# Mutational analysis of a minibinder against a *Secundilactobacillus* nitroreductase domain-containing protein

Target sequence: MSSTSEPSFQKILTGRHAIHDFDPTVKIDRQELTQMITEATLAPSALNVQPWRIVVIDSPAMKAKIKPLMPNDVHQNETASALIVFFADLQAADNAQFIFDQTKAAGLLPAGVDERYVTMIQTIYQQMSAADLRNSFTLDTALPAMQFMLVARAHGFETGPMTGFDHEKIGSVLGMAPERYVPIIMLAVGKAASAPTESVRLPVTKILSFR

Starting minibinder sequence: MTEERRKLVERLARAMAKAGPNFDEADVELAAELVAGMFGLTEEERELFKKLYREFKEEERRQ

Predicted structure:
């Protein structure tokens, strides 16, 4: 038998629970956090504009600084190896040229597509209302956050999602200008110290319709 | 088509024509595809977008 094994996707998927209590002695190397985030950000986005901007908080000083901004999740702040805040960048379409250049360098441009495509993308986003832009980028940014929760389990960690932090102040404390960066969700990540609280799901017949 | 949707299509076509006044017909088709996907345009709205985009490009060239 192999001396090592990676958990099956089914085990990763079905075993994911919100964790509120972590082992405070566990640290996660920044190289491993970077790898997990790289994997999580394979998530799709509209027009591939990738509006997520991710801030990792793994120092005691910064955890203490944001603790007053997350009063319902102090235990997660104190015990997790890191806290990860996912922001949506309202100016993410400014990266359209860079993304186009990367796609071209990888040989992935469809035939007939050139830099006029970048102009089209930028024009589209300039015409979106503020509300539609926030809705679109919130959806996009939630995808890598959900993916990170699965990726973390593949690396031997657990996560706890949190939205109860001060959405108006957290950006400024983290150096993320509030008029540009919209905080979407925070994830605690670490090794679980207690069994998770299991939760039910609605029967699929209450949430699924065929047409 | 509601008046609100017509105004949206007109605004999108005008903005695209200002941004790319020299785009060719393949570009008009690509722009229409992207706009339709992002704003949920019906086929009628998509065809109106292309019609107005061509008209507004003509206006931009005269300037």
């Amino acid at each position: 038998m192999s001396s090592t094994s990676e958990p099956s996707f089914q085990k990763i998927l079905t075993g994911r629970h919100a964790i509120h209590d972590f082992d405070p002695t566990v640290k996660i190397d920044r190289q491993e956090l970077t790898q997990m985030i790289t994997e999580a950000t394979l998530a799709p986005s509209a027009l591939n504009v990738q509006p997520w901007r991710i801030v990792v908080i793994d120092s005691p000083a910064m955890k203490a600084k944001i603790k007053p901004l997350m009063p319902n999740d102090v235990h997660q702040n104190e015990t997790a190896s890191a806290l990860i805040v996912f922001f949506a960048d309202l100016q993410a379409a400014d990266n359209a040229q860079f993304i186009f250049d990367q796609t071209k360098a990888a040989g992935l441009l469809p035939a007939g597509v050139d830099e006029r495509y970048v102009t089209m993308i930028q024009t589209i986003y300039q015409q979106m209302s503020a509300a539609d832009l926030r809705n679109s980028f919130t959806l996009d940014t939630a995808l890598p956050a959900m993916q990170f929760m699965l990726v973390a389990r593949a690396h031997g960690f657990e996560t706890g999602p949190m939205t109860g932090f001060d959405h108006e102040k957290i950006g400024s404390v983290l150096g993320m200008a509030p008029e540009r960066y919209v905080p979407i969700i925070m994830l605690a990540v670490g090794k679980a110290a207690s069994a998770p609280t299991e939760s039910v799901r609605l029967p699929v017949t209450k949430i699924l319709s065929f047409r | 088509m509601t008046e609100e949707r017509r105004k949206l299509v007109e605004r999108l076509a005008r903005a695209m024509a200002k941004a790319g006044p020299n785009f060719d017909e393949a570009d008009v088709e690509l722009a229409a595809e992207l706009v339709a996907g992002m704003f949920g345009l019906t086929e009628e709205e998509r065809e109106l977008f292309k019609k107005l985009y061509r008209e507004f490009k003509e206006e931009e060239r005269r300037q």

The site on this nitroreductase domain-containing protein centred on a helix running from R116 to Q127, flanked by the loop residues G112 to D114 and M128, with A46 and L47 nearby. The 63-residue binder met it through helix 1, helix 2 and the loop between them. All structures and outcomes here were computational predictions, untested by experiment.

Mutations always refer to the binder. Each variant was made from, and compared with, the best design up to that point, called the working design.

## The helical face and connecting loop

The first variant, A26R+K57Q, changed positions in helices 2 and 3 that had no stable contact with the target. Where these mutations were made, predicted affinity climbed, and both were carried forward. R26 reached target G112, while Q57 remained out of contact. The longer arginine may have extended the interface, although its effect was not separated from that of K57Q.

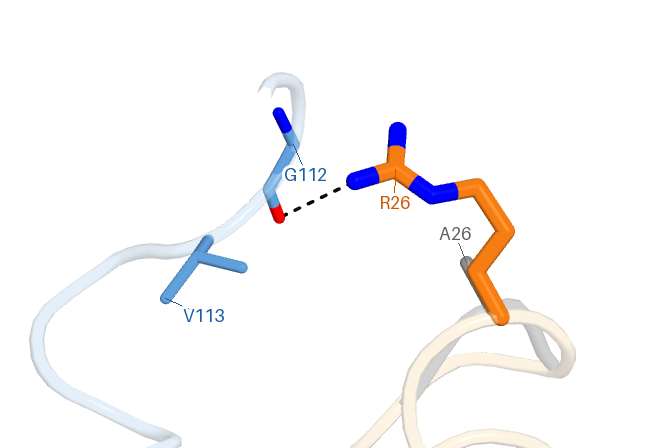
A26R beside target G112 and V113, with the old side chain in gray, the new one in orange and target residues in blue. In every panel, a dashed line is a polar contact in that particular model; some don't hold up in repeat predictions, and the text doesn't count them.

In L12T+A15L+L34M, the original L12 and A15 of helix 1 had rested against target Q127, and L34 of helix 2 against target Y117 and M120. Introduced together, these mutations were a severe setback for predicted binding. The complex could not be modelled reliably, so no new contacts could be assigned and no single mutation blamed.

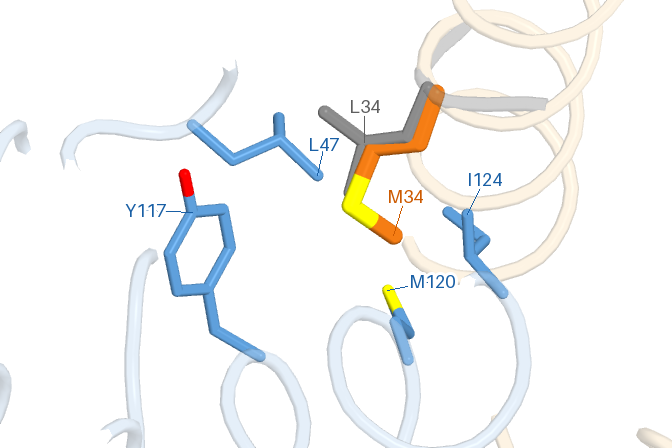
L34M, with the variant superimposed on the earlier design's pose, near target L47, Y117, M120 and I124.

G20D+D27N+K51R altered two non-contacting residues, G20 in the loop and K51 in helix 3, along with D27 in helix 2. D27 had touched target M120 and formed a salt bridge with target R116, but lay near the like-charged target D114. The variant's predicted affinity was lower than the working design's. D20 took over the salt bridge, N27 still touched R116 and M120, and R51 made no contact. Binder F23, however, lost its contacts with target R116, T119 and M120, which may have outweighed the relief of charge repulsion.

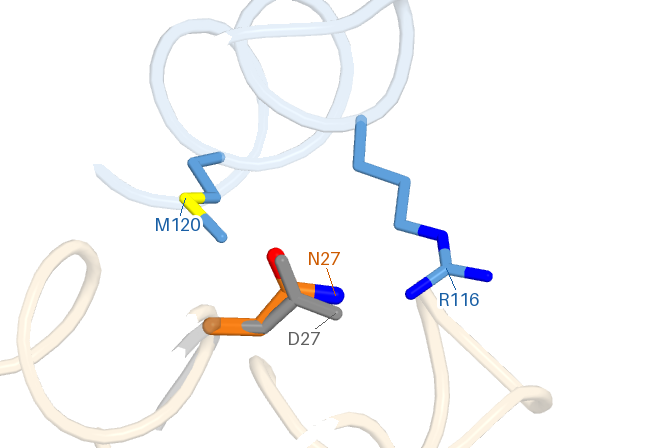
D27N with target R116 and M120.

G20D+D27N repeated the changes to the free glycine and the salt-bridging aspartate, leaving K51 alone. With this pair in place, modelled binding was weaker than for the working design. D20 only grazed target R116, N27 touched target M120, and binder N22 gained a backbone hydrogen bond to R116. F23 again disengaged, so K51R was not needed to explain the previous decline.

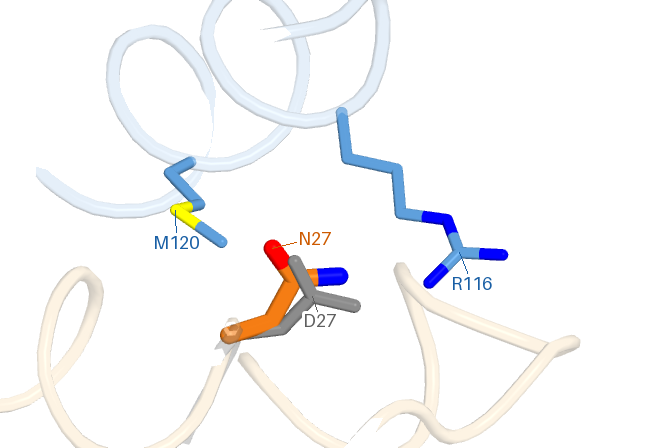
D27N, from the double mutant, beside target R116 and M120.

A15K+V35A replaced the alanine against target Q127 and the helix 2 valine against target I124. This form of the binder was predicted to grip the target far less tightly, and its placement was too uncertain to interpret. A long, charged lysine may have fitted poorly, or shortening the valine may have removed useful hydrophobic contact.

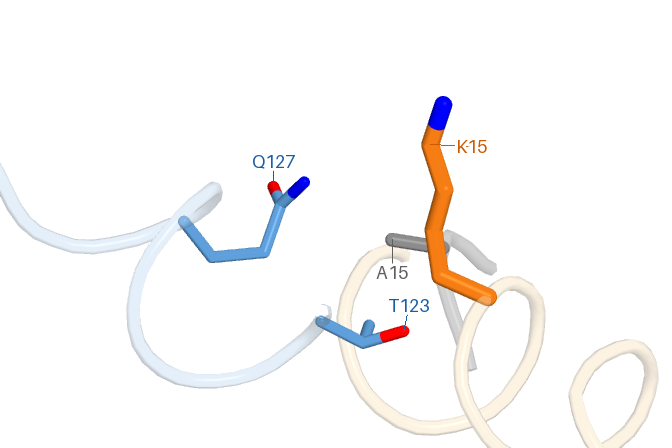
A15K near target T123 and Q127.

L12I+A15P changed both hydrophobic neighbours of target Q127. Where these mutations were made, computed affinity fell steeply. P15 lay against target T123 and Q127, which I12 only brushed. Binder M16 gained contact with target I124, but binder R11 lost a hydrogen bond to Q127. Proline cannot donate a helical backbone hydrogen bond and may have distorted helix 1, though L12I could also have contributed.

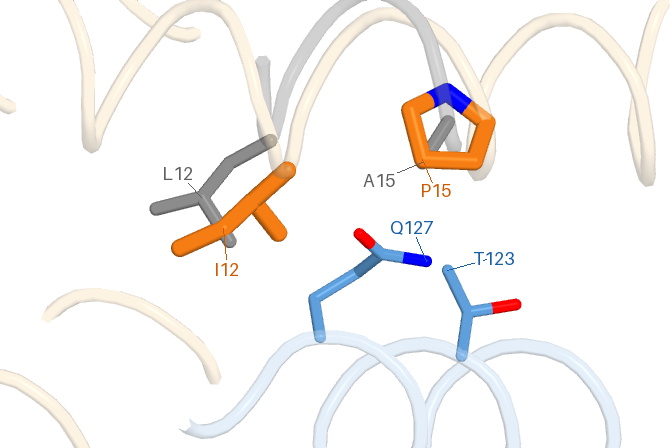
L12I and A15P with target T123 and Q127.

## The periphery and the edge near target G112

N22D+Y53L involved a loop asparagine that skimmed target R116 and a helix 3 tyrosine with no persistent target contact. Introduced into the binder, the pair improved predicted binding and joined the working design. D22 still only skimmed R116, and L53 made no contact. The contacts did not explain the gain, although longer-range attraction between aspartate and arginine was a possibility.

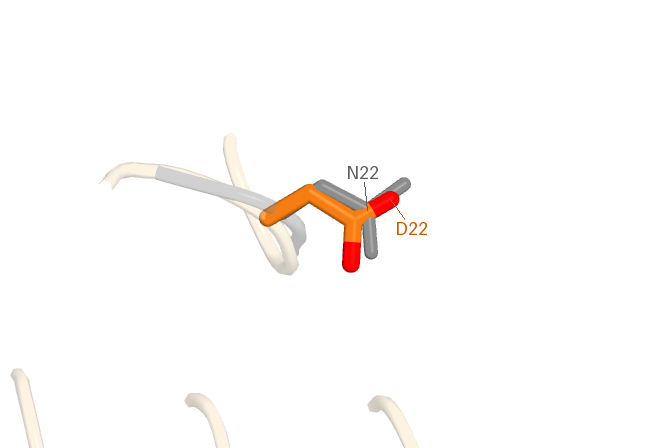
N22D, with no target residue close enough to be drawn.

F23L+L30N replaced the loop phenylalanine covering target R116, T119 and M120, and the helix 2 leucine against target Y117 and M120. The variant's predicted affinity was far lower than the working design's. L23 retained only R116. N30 kept the leucine's partners and hydrogen-bonded to the backbone of target G112, while binder R11 lost its bond to the backbone of target Q127. The new polar contact apparently could not compensate for the reduced hydrophobic cover around M120.

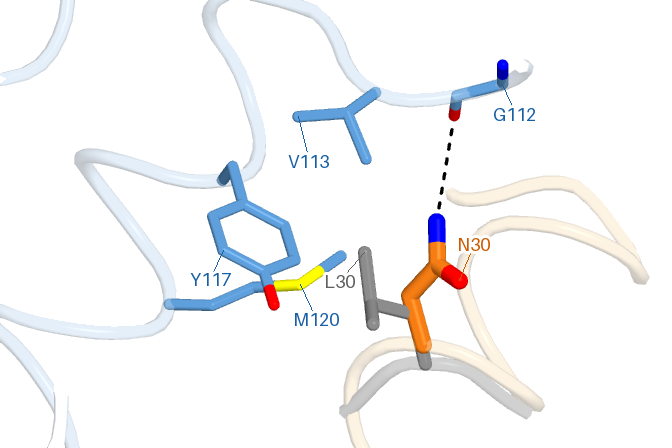
L30N among target G112, V113, Y117 and M120.

R26A+K51E removed the arginine, by then in marginal contact with target A111 and G112, and reversed the charge of the non-contacting K51. With both in place, predicted binding was about the same as for the working design, which was left unchanged. Neither new residue touched the target, and binder F39 lost contact with target I124. R26 therefore seemed dispensable here, unless K51E masked its loss.

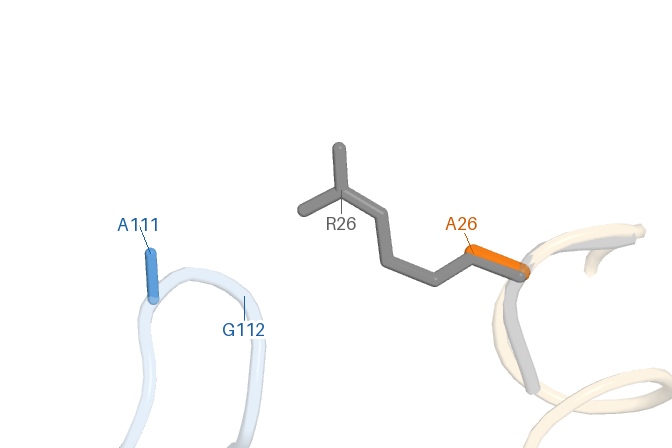
R26A next to target A111 and G112.

R11V+D27E changed the arginine hydrogen-bonded to the side chain and backbone of target Q127, and the aspartate that paired with target R116 and touched M120. This form was expected to grip the target less tightly. V11 made only glancing contact with Q127, while E27 kept both the salt bridge and the unfavourable proximity to target D114. Binder D22 gained a salt bridge and backbone hydrogen bond to R116, and F23 lost target T119. Valine's inability to replace the arginine's hydrogen bonds was a plausible cause.

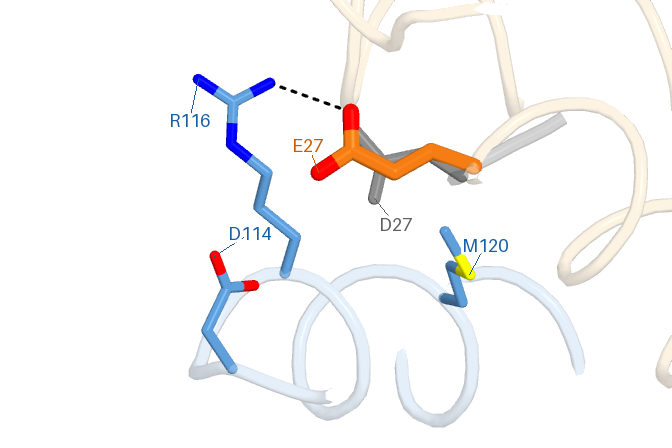
D27E with target D114, R116 and M120.

## The hydrophobic centre and its neighbours

A31F+L34M altered the helix 2 alanine facing target M120 and the leucine against target Y117 and M120. Where these mutations were made, modelled affinity dropped sharply. F31 additionally reached target T123 and I124, M34 added target L47, I121 and I124, and binder D27 no longer lay near target D114. Broader contact thus did not imply a better fit, and the phenyl ring may have crowded a space suited to alanine.

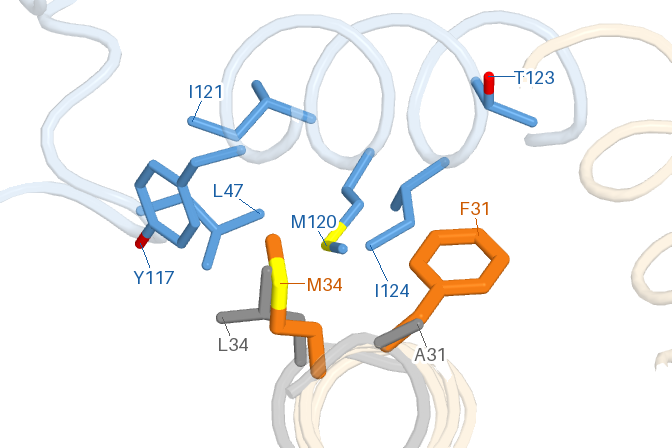
A31F and L34M amid target L47, Y117, M120, I121, T123 and I124.

L30Y+V35Y put tyrosines in place of the leucine against target Y117 and M120 and the valine against target I124. Introduced together, they were a major setback for predicted binding. Y30 retained M120 but lost Y117, while Y35 stayed against I124, which binder L34 now also touched. The rigid rings probably fitted less well than the compact aliphatic groups.

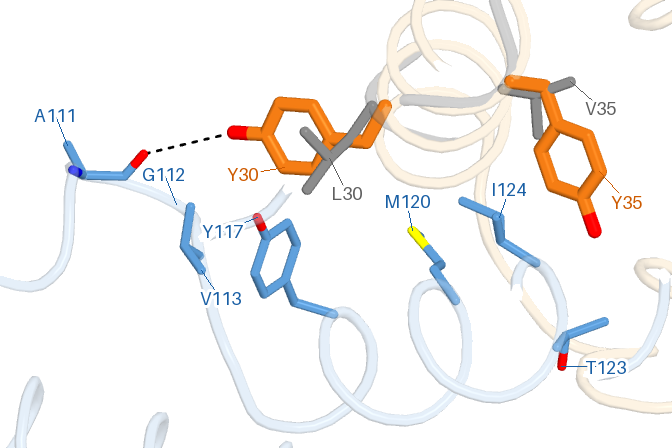
L30Y and V35Y with target residues including V113, Y117, M120 and I124.

F23Y+L34F changed the phenylalanine over target R116, T119 and M120 and the leucine against target Y117 and M120. The variant's computed affinity was much lower than the working design's. Y23 lost T119, whereas F34 added target L47 and I124. Either a poorly accommodated hydroxyl at 23 or excess bulk at 34 could have been responsible.

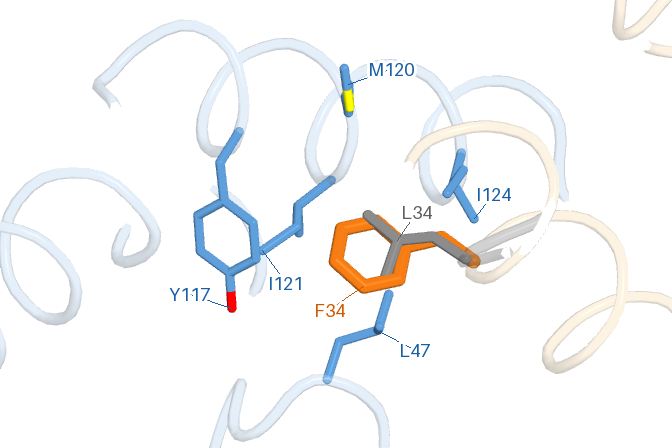
L34F among target L47, Y117, M120, I121 and I124.

G20D+D27N+L30I revisited the non-contacting glycine and the aspartate that paired with target R116 near D114, and also changed the leucine against target Y117 and M120. With all three in place, predicted binding was stronger than for the working design, and they were carried forward. D20 formed the salt bridge to R116, N27 hydrogen-bonded to D114, and I30 added target V113 to the leucine's partners. Binder F23 lost target T119 but this time held R116 and M120.

Moving the negative charge into the loop apparently kept the attraction while replacing a repulsion with a hydrogen bond. G20D+D27N had earlier lowered predicted affinity, so context mattered. L30I may have made the difference, but N22D+Y53L had also entered in the interim.

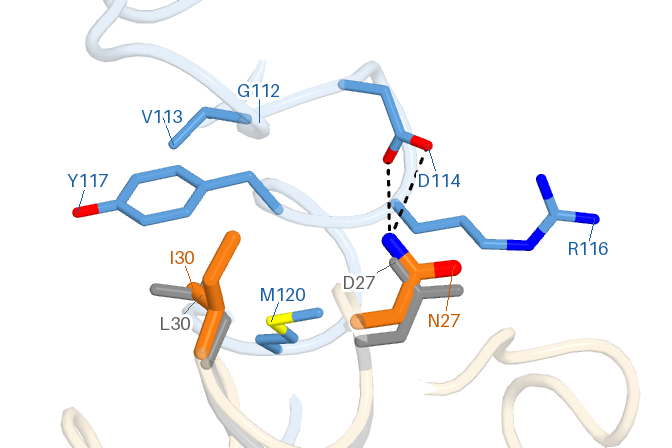
D27N and L30I with target G112, V113, D114, R116, Y117 and M120.

R26N+N27E+A31W replaced the arginine against target G112, the asparagine bonded to target D114 and the alanine facing target M120. This form was predicted to grip the target much less tightly. N26 made no contact, E27 exchanged the hydrogen bond for a salt bridge to target R116, and W31 spread across target Y117, M120, I121 and I124. Neighbouring contacts shifted, with binder M16, F23 and I30 losing target T123, R116 and V113, respectively. As with A31F, crowding was a likely contributor.

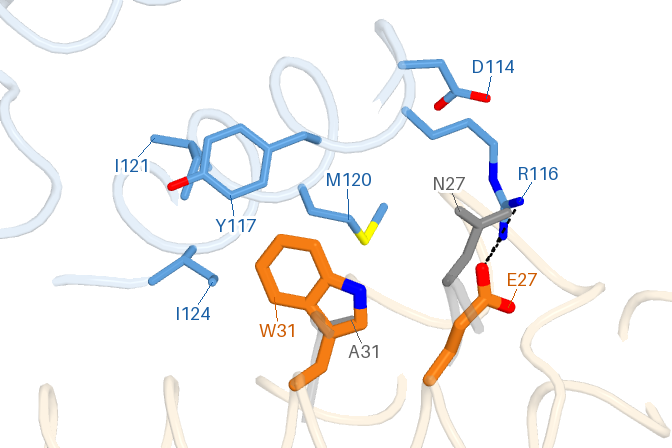
N27E and A31W with target D114, R116, Y117, M120, I121 and I124.

R26A+N27E+M38Q changed the same partners of target G112 and D114, plus the helix 2 methionine nestled among target A46, L47, I124 and Y125. Where these mutations were made, predicted affinity fell markedly. A26 made no contact, and E27 paired with target R116 but restored the like charge near D114. Q38 touched only target I124 and M128, and binder F39 lost I124. Both the repulsion and a polar amide's poor match to the hydrophobic pocket probably mattered.

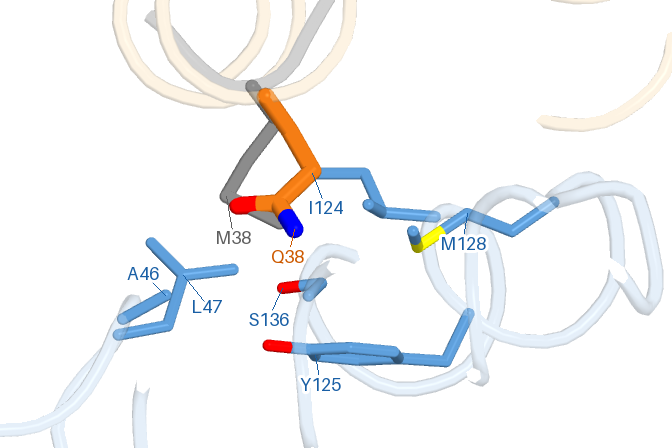
M38Q near target A46, L47, I124, Y125, M128 and S136.

F23Y+R26K+L34I altered the phenylalanine against target R116 and M120, the arginine against target G112, and the leucine against target Y117, M120 and I124. Introduced into the binder, the combination was a large setback for predicted binding. The new residues kept those partners, K26 added a hydrogen bond to the G112 backbone, and I34 reached target L47, while binder D20 sat less closely against R116. These modest shifts did not explain so large a decline.

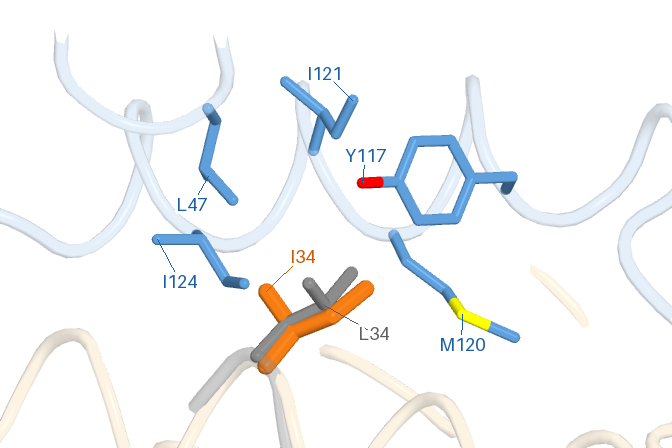
L34I among target L47, Y117, M120, I121 and I124.

## The resulting interface

The best design overall carried G20D+N22D+A26R+D27N+L30I+Y53L+K57Q. Its interface was modelled with confidence, and it was predicted to bind far better than the starting design.

Final sequence: MTEERRKLVERLARAMAKADPDFDERNVEIAAELVAGMFGLTEEERELFKKLLREFQEEERRQ

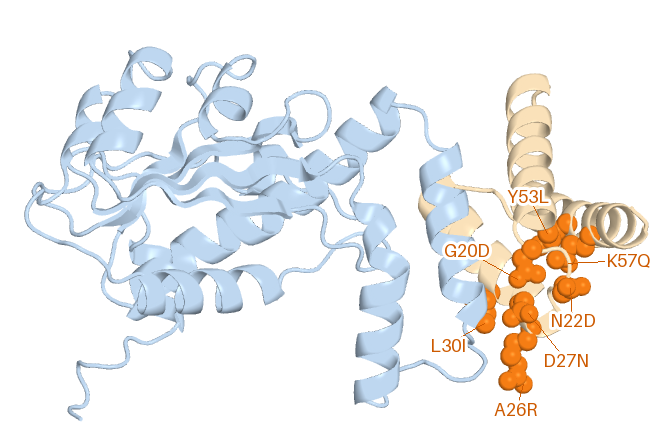
The whole final complex, with the target in pale blue, the binder in pale orange and side chains that differ from the start as orange spheres.

Because mutations were tested in groups, preferences at individual positions remained inferences. The predictions favoured a closely fitted hydrophobic surface around target Y117, M120 and I124, formed by binder M16, F23, I30, a small A31, L34 and V35. M38 and F39 continued this surface towards target A46, L47, Y125 and M128. At one end, the favoured arrangement had R11 hydrogen-bonding to target Q127, with L12 and A15 alongside. At the other, with I30 and D22 present, it had an acidic residue at 20 for target R116 and a neutral amide at 27 for target D114. Position 26 appeared more tolerant.

The predictions disfavoured variants with aromatic bulk at 30, 31, 34 or 35, polar amides at 30 or 38, glutamate at 27, or valine at 11. Every variant that replaced A15, F23 or L34 was predicted to bind far worse, even where it gained contacts.